Side-chain swaps in an antibody Fv against a HicA-family toxin

A binder at this site faced a chemically mixed surface, where arginines and a glutamate lay among small and nonpolar residues spread over helix, strand and loop. The target was a HicA-family addiction module toxin from Actinomycetes, possibly one domain of it. Every structure and outcome below was computed, and none was confirmed by experiment.

Target sequence: MKPMSYRDLARRLRRAGCSIIRSSGRHEVWECPCGKHHAPVPNHGRGSVVAAGTVRSIITQLSCLPPGVVQ

Starting Fv: VH: EVQLQQSGAELVKPGASVKLSCTASGFDVKYTHIHWVKQRPEKGLEWIGRIFPGLGFIKYDPKFQDKATITADTSSNTAYLQLSSLTSEDTAVYYCAGRYDSRLPYWGQGTTLTVSS VL: DIQMTQSPASLSASVGETVTITCRASGNIYNSLAWYQQKQGKSPQLLVYNAKNLADGVPSRFSGSGSGTQYSLKINSLQPEDFGSYYCQHLGDGTVTFGGGTKLEIK

This is the structural model for those sequences.
């Protein structure tokens, strides 16, 4: 799993059917397309880097996503 | 310009089925959620369900699980709502709406369905 | 599941008045709430999202507020074009729930 910009992560999550359901400051909560899974996603600006471990954690929490759909 | 264009008014008999359409322009439905909403004159807005066409995720309000079937055709950029076993309770205006996140900024013009003998 | 209770069901007001419409959730919805306006015979239009953010093109006389379970839409200095119906909406667990609506009529 590689780090990626917030912009790239958000684009991939939206194309996978995920939605931002709430946001506060520098953090958002994203919901998977099935509606049952949620993950916090840091947003420190569109170009900010989301670390590889954080990207992996987000994908793991959004567990209804097909393998590789975010990668 | 983003638009959702819905099919025309329908007059149908009880017991029949009907399929309503919603065609998007200005965006690709493949990567969006398209929602269906019912409105009867004496009742407010009722959410029926949504589809994410690109991955085939569909969710219904349990109240509509046995009444409605939501489908989409990404090649025509169109979502559909099929209603079965029609009764007078299905007489309403039906809206499609989108796109993503926790809000619906785009709405179709609505399709009036009248179920009458 | 979250239930949305909207009040009042109807409201009469004059042009120039300030009105407030409320929406109560059965549990914390963490500002995941939108407001819509629907004029007679037309589709709903988004006014506010994330409880407080005005949608593009919405006049600043509209404002959203609230947190937790209690949310409000305020319309300052009502204009003739503001009369119609208003709905709150929450999305959670993949489902959408609308409030029962408020009909705003000219006095």

Numbering is sequential along each chain. H: and L: mark the binder's heavy and light chains, and unprefixed residues belong to the target. Each candidate was built from, and compared with, the best design so far, called the reference.

1. With L:Asn53 to Thr, predicted affinity was about the same as that of the starting design, which remained the reference. Neither side chain made lasting contact with the target from this CDR-L2 position.

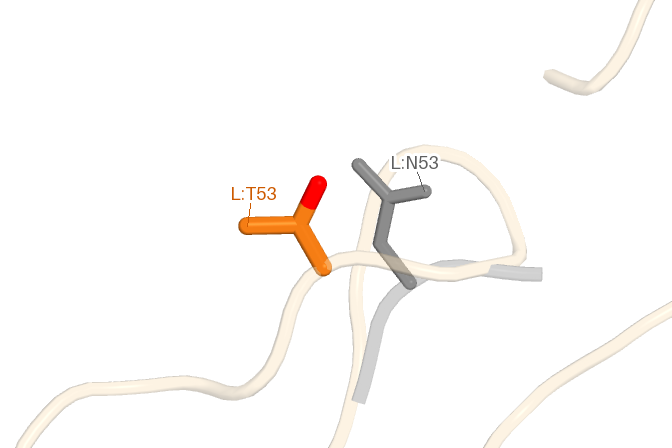
L:Asn53 to Thr, with no target residue near enough to draw; close-ups show the old side chain in gray, the new in orange and target residues in blue. The close-ups each come from a single predicted structure, whose polar contacts are dashed; the discussion ignores those that don't recur across predictions.

2. H:His33 to Lys, H:Phe57 to Tyr and L:Asn50 to Leu gave a binder predicted to be about as tight as the reference. In CDR-H1, the lysine kept the histidine's hydrogen bond to the Gly17 backbone and added one to Ser19, but left Pro33. H:Tyr57 reached Cys34, and L:Leu50 met Ile20. These gains may have been offset by losses, including the H:Asp101 salt bridge to Arg14 and the H:Tyr31 hydrogen bond to Arg15. The swaps were not kept.

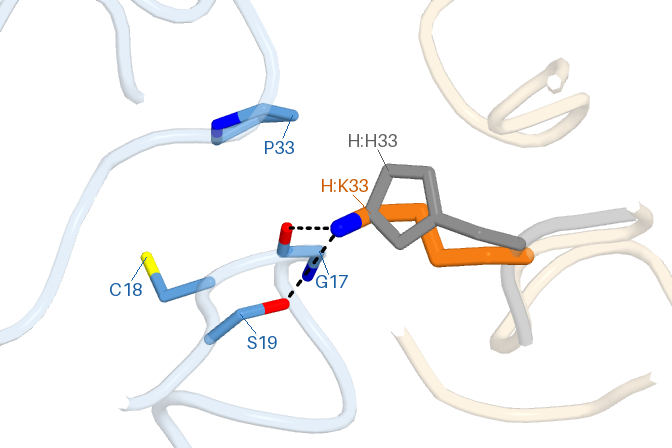
H:His33 to Lys, with Gly17, Ser19 and Pro33.

3. The candidate with H:Gly54 to Arg, L:Asn53 to Thr and L:Asp93 to Gly was modelled as a far stronger binder and became the reference. Where the CDR-H2 glycine had offered no contact, arginine hydrogen-bonded to the backbones of Arg15 and Val69, and neighbouring H:Leu55 gained contact with Val69. In CDR-L3, glycine kept the backbone hydrogen bond to Glu31 while removing a negative charge beside that acid. Either change could explain the gain, and neither was isolated. L:Thr53, neutral on its own, still lay off the interface.

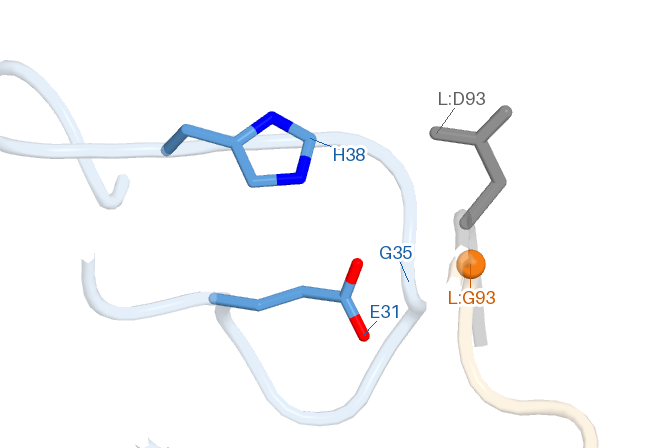
L:Asp93 to Gly, with Glu31, Gly35 and His38.

4. Predicted affinity fell with H:Asp101 to Val. In the reference, this CDR-H3 aspartate only grazed Arg14 and the stretch from Cys18 to Ile20. The valine instead lay against Glu31 and Pro33 in a shifted pose. New hydrogen bonds formed, but H:Phe52 lost Arg15, H:Leu55 lost Val69 and H:Lys59 lost its bond to the Cys34 backbone, so the shift apparently cost more than it returned.

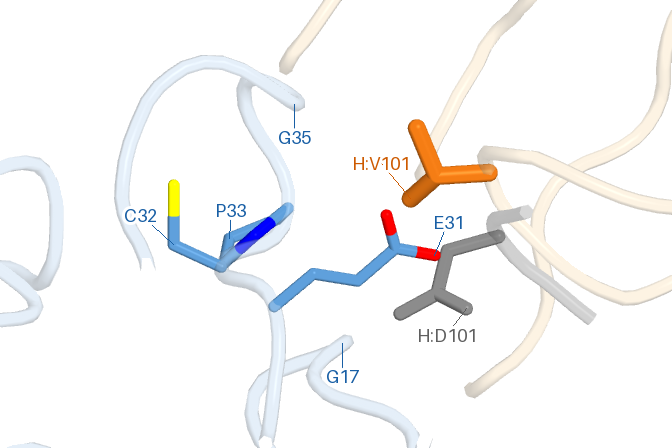
H:Asp101 to Val, with the old binder overlaid on the new pose near Glu31 and Pro33.

5. H:Phe52 to Gly yielded a binder predicted to be far looser than the reference. The CDR-H2 ring had covered Arg15, Ala16 and Gly17, and without it the binder could not be placed reliably. Alanine and glycine leave the backbone exposed, and a flat ring probably suited that surface.

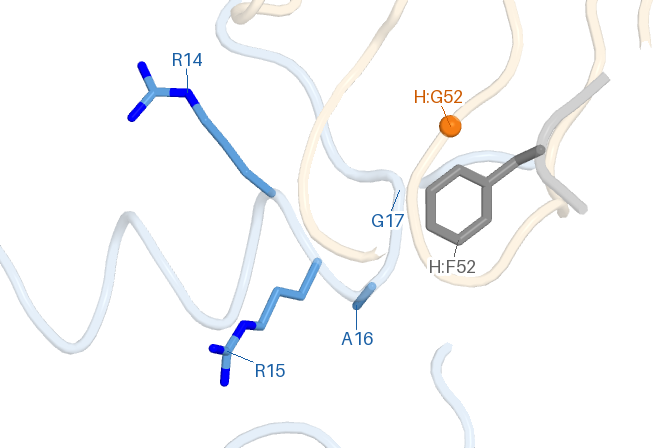
H:Phe52 to Gly, with Arg15, Ala16 and Gly17.

6. Modelled with the target, the candidate carrying H:Leu55 to Thr, H:Asp101 to Tyr and L:Tyr30 to Phe bound far more weakly. The CDR-H2 leucine had nestled against Ala16, Pro66 and Val69, whereas the shorter, more polar threonine held none of them. H:Phe57 also lost Cys64. H:Tyr101 touched Ile20, and L:Phe30 stayed against Arg22. The lost nonpolar contacts were a plausible cause, though the swaps came together.

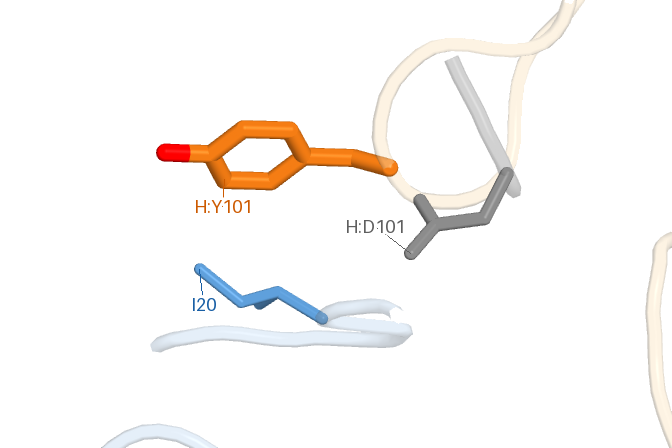
H:Asp101 to Tyr, with the old binder overlaid on the new pose beside Ile20.

7. H:Asp101 to Tyr alone left predicted affinity about the same and was not kept. The tyrosine spread over Arg14, Ser19, Ile20 and Trp30 and made a backbone hydrogen bond to Ser19, while H:Arg99 also bonded to Ser19. However, H:Phe52 lost Arg15 and H:Lys59 lost Cys34. The position evidently had room for a ring, which pointed to the other swaps, or the combination, as the problem in candidate 6.

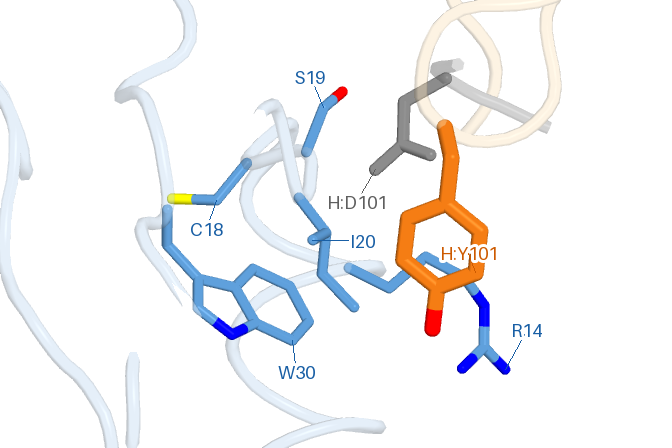
H:Asp101 to Tyr, with Arg14, Ser19, Ile20 and Trp30.

8. H:Tyr31 to Asn produced a binder predicted to be looser than the reference. The CDR-H1 tyrosine had rested against Arg15, while asparagine only brushed Arg14 and Arg15, and H:Phe57 lost Cys64. An aromatic face can lie along an arginine side chain, and the small amide probably offered too little surface to replace it.

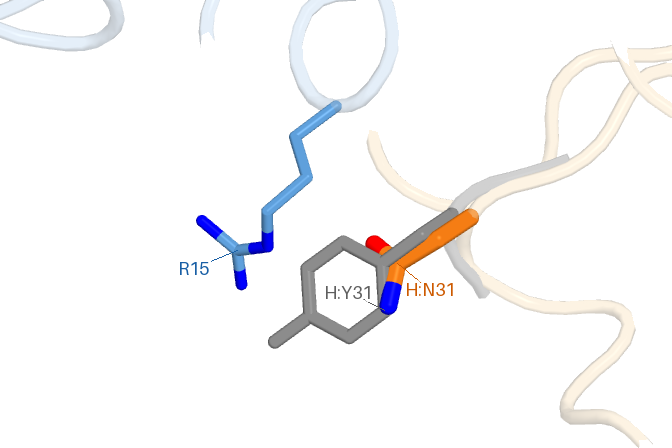
H:Tyr31 to Asn, beside Arg15.

9. Together, H:Tyr31 to Leu, H:Phe52 to Tyr and L:Gly93 to Leu gave a far weaker modelled binder. H:Leu31 scarcely reached Arg15. H:Tyr52 stayed over Ala16 and Gly17 and added hydrogen bonds to the Arg15 and Gly17 backbones, but L:Leu93 gave up the backbone bond to Glu31, and H:Leu55 lost Val69. With three positions altered, no single swap could be blamed.

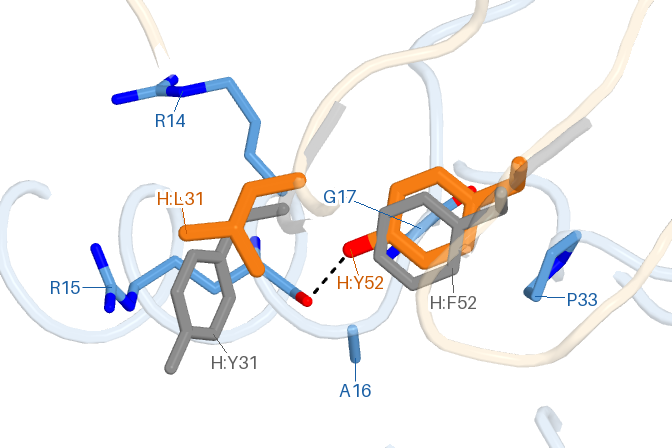
H:Phe52 to Tyr and H:Tyr31 to Leu, with Arg15, Ala16 and Gly17.

10. Predicted affinity was lower with H:Phe57 to Trp, L:Tyr30 to Gly and L:Ser32 to Tyr. In CDR-H2, tryptophan covered Pro33, Cys34 and Cys64 just as phenylalanine had. In CDR-L1, L:Gly30 traded the ring's contact with Arg22 for a backbone hydrogen bond to Ser23, and L:Tyr32 traded a hydrogen bond to the Ile21 backbone for contact from Ile20 to Ser23. The broader coverage may not have repaid those losses.

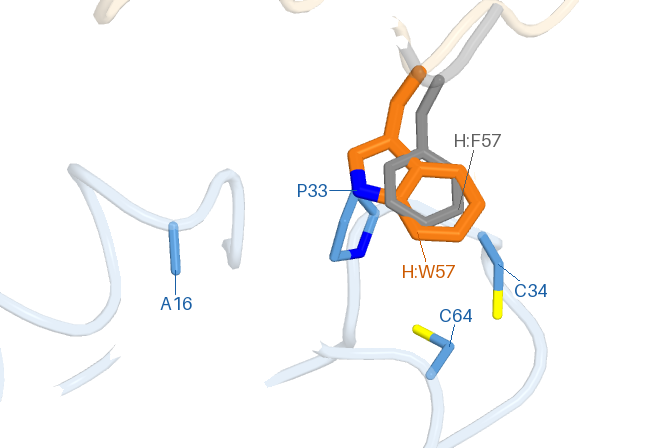
H:Phe57 to Trp, with Pro33, Cys34 and Cys64.

11. With H:Tyr31 to Phe, the binder was predicted to be about as tight as the reference, which was retained. The ring still lay against Arg15, although H:Phe52 lost that residue and H:Lys59 lost Cys34. Set beside the asparagine result, this suggested that the ring mattered more than its hydroxyl.

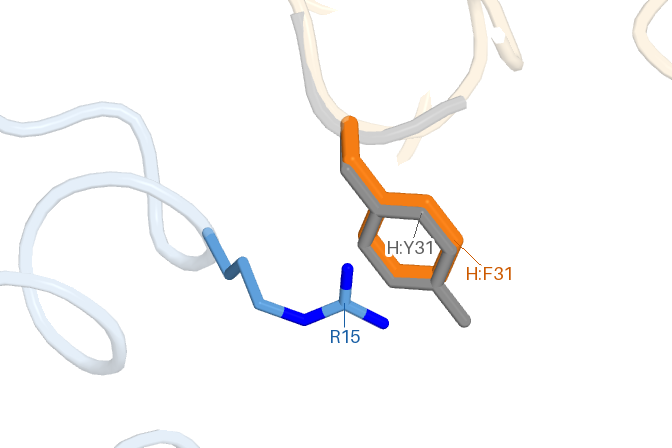
H:Tyr31 to Phe, beside Arg15.

12. The candidate with H:Phe52 to Asp, L:Gly92 to Ser and L:Gly93 to Asn was modelled as a far weaker binder. No dependable pose emerged, so new contacts could not be read. In the reference, L:Gly92 had skimmed Glu31 and L:Gly93 had bonded to it. Losing the H:Phe52 ring may have sufficed, as in candidate 5, but the CDR-L3 swaps could have contributed.

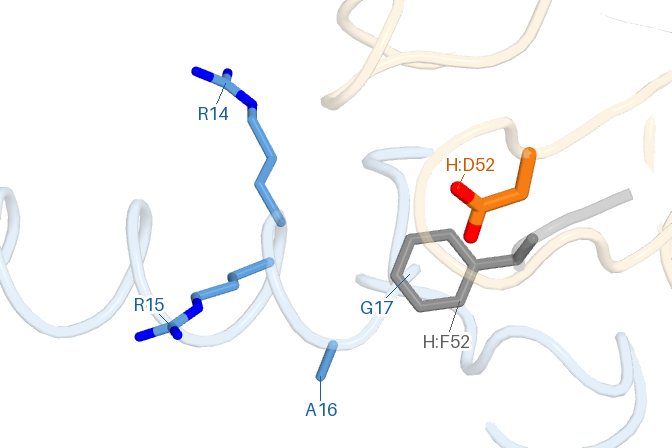
H:Phe52 to Asp, with Arg15, Ala16 and Gly17.

13. Predicted affinity dropped sharply with H:Tyr31 to Gln, H:His33 to Ser and H:Lys59 to Val. Glutamine made only glancing contact with Arg15, serine lost the hydrogen bond to the Gly17 backbone, and the CDR-H2 valine could not replace lysine's bond to the Cys34 backbone. H:Arg54 also sat close to the like charge of Arg15. Several small losses probably added up.

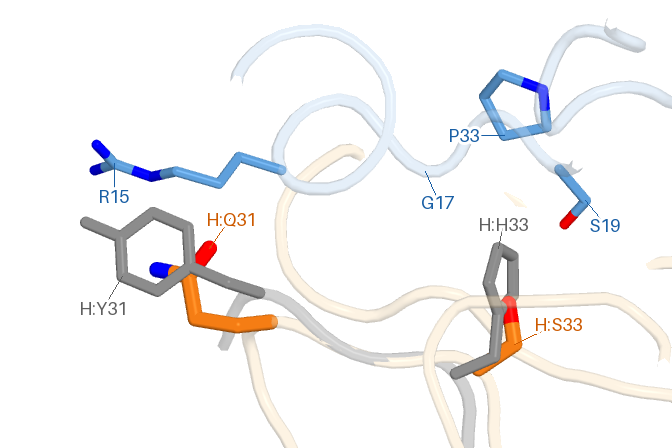
H:Tyr31 to Gln and H:His33 to Ser, with Arg15, Gly17, Ser19 and Pro33.

14. H:Phe52 to Ile gave a binder predicted to be far looser. Isoleucine touched Gly17 and Pro33 but left Arg15 and Ala16. H:Leu55 also lost Val69, and H:Phe57 lost Cys34 and Cys64. A branched nonpolar side chain was thus no substitute, suggesting that the ring's shape helped seat the whole CDR-H2 loop.

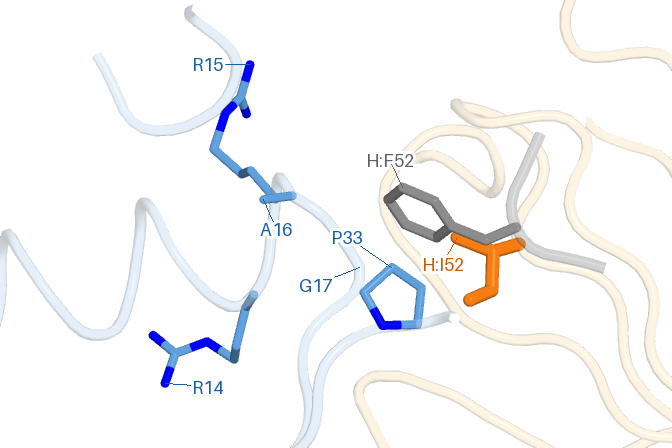
H:Phe52 to Ile, with Arg15, Ala16, Gly17 and Pro33.

15. The H:Arg99 to Gln candidate was modelled as a stronger binder and became the reference. The CDR-H3 arginine had made no lasting contact, whereas glutamine hydrogen-bonded to Ser19. H:Tyr100 gained a hydrogen bond to Arg14 and H:His33 closed against Gly17, although H:Phe52 lost Arg15 and H:Lys59 lost Cys34. In this model H:Asp101 formed a salt bridge with Arg14. Removing a positive charge near an arginine-rich surface may have helped alongside the new bonds.

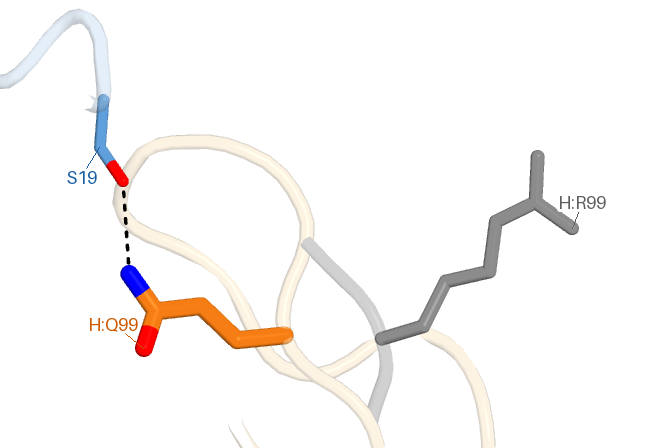
H:Arg99 to Gln, with the old binder overlaid on the new pose beside Ser19.

16. Predicted affinity was essentially unchanged by L:Tyr30 to Phe, and the swap was not kept. Both rings lay against Arg22, so the hydroxyl appeared dispensable. This further implicated H:Leu55 to Thr in candidate 6, without isolating it.

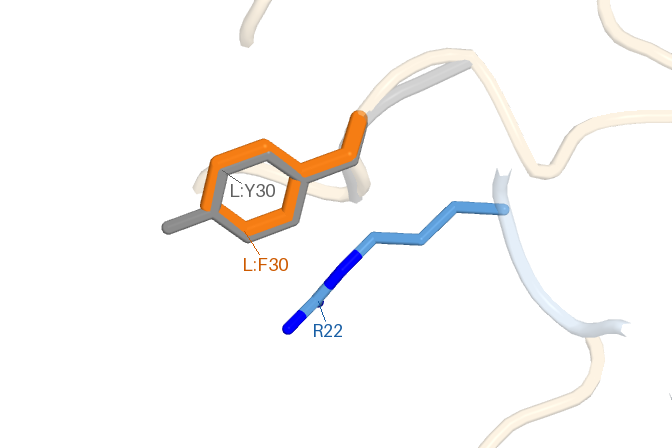
L:Tyr30 to Phe, beside Arg22.

17. H:Arg54 to Asp, H:Asp101 to Gly and L:Gly94 to Phe made a binder predicted to be far looser, with no trustworthy pose. The swaps removed the side chains that had bonded to the Arg15 backbone and bridged to Arg14, and added bulk where the CDR-L3 backbone had bonded to Glu31. Aspartate cannot donate a hydrogen bond to a carbonyl as arginine can, but the separate costs remained unknown.

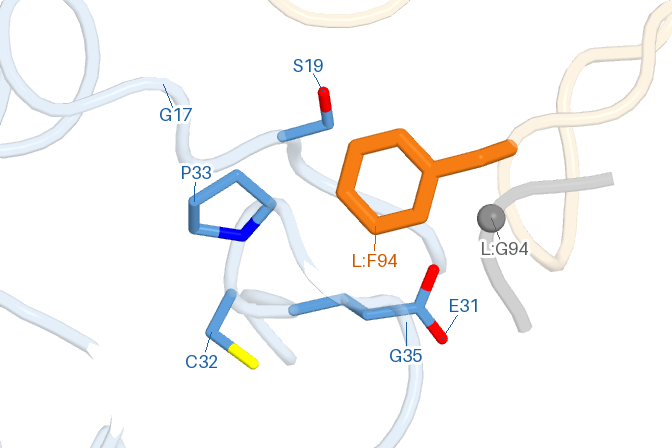
L:Gly94 to Phe, with Glu31, Cys32, Pro33 and Gly35.

18. With H:Phe52 to Tyr, H:Tyr100 to Thr and L:Gly94 to Asp, the modelled complex was far weaker. H:Tyr52 again bonded to the Arg15 and Gly17 backbones, and H:Leu55 again lost Val69. H:Thr100 gave up both the ring contact and the hydrogen bond with Arg14. L:Asp94 touched Cys34 and Gly35 but lost the backbone bond to Glu31. Any of these losses may have contributed.

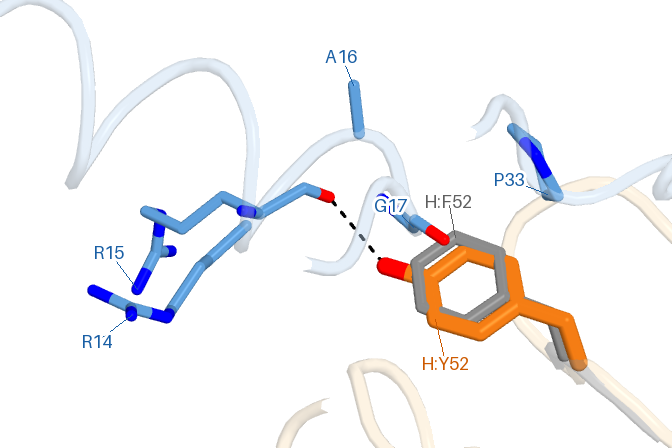
H:Phe52 to Tyr, with Arg15, Ala16 and Gly17.

The best design was candidate 15, which carried H:Gly54 to Arg, H:Arg99 to Gln, L:Asn53 to Thr and L:Asp93 to Gly. It had a confidently modelled interface and was predicted to bind far more strongly than the starting Fv.

Final Fv: VH: EVQLQQSGAELVKPGASVKLSCTASGFDVKYTHIHWVKQRPEKGLEWIGRIFPRLGFIKYDPKFQDKATITADTSSNTAYLQLSSLTSEDTAVYYCAGQYDSRLPYWGQGTTLTVSS VL: DIQMTQSPASLSASVGETVTITCRASGNIYNSLAWYQQKQGKSPQLLVYNAKTLADGVPSRFSGSGSGTQYSLKINSLQPEDFGSYYCQHLGGGTVTFGGGTKLEIK

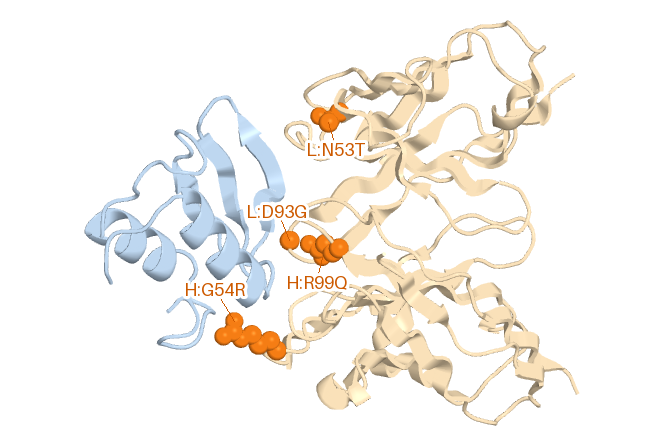
The final complex, with the target in pale blue, the binder in pale orange and side chains that differ from the start as orange spheres.

The predictions favored a nonpolar CDR-H2 core, with phenylalanine at H:52 over Ala16 and Gly17, leucine at H:55 against Pro66 and Val69, and a ring at H:57 over Pro33, Cys34 and Cys64. They also favored aromatic side chains against the target's arginines: H:31 at Arg15, H:100 at Arg14 and L:30 at Arg22. Tyrosine or phenylalanine served at H:31 and L:30.

Around these, the favored design placed hydrogen-bond donors at the target's backbone (H:His33, H:Arg50, H:Arg54 and L:Ser32), a neutral amide at H:99 for Ser19, and glycines at L:93 and L:94 whose backbone bonded to Glu31. H:101 accepted aspartate or tyrosine, but valine was disfavored. Single swaps argued most clearly against replacing the H:52 ring or putting a small polar residue at H:31. Combined swaps suggested, less firmly, avoiding a shorter side chain at H:55 and bulky or acidic residues next to Glu31.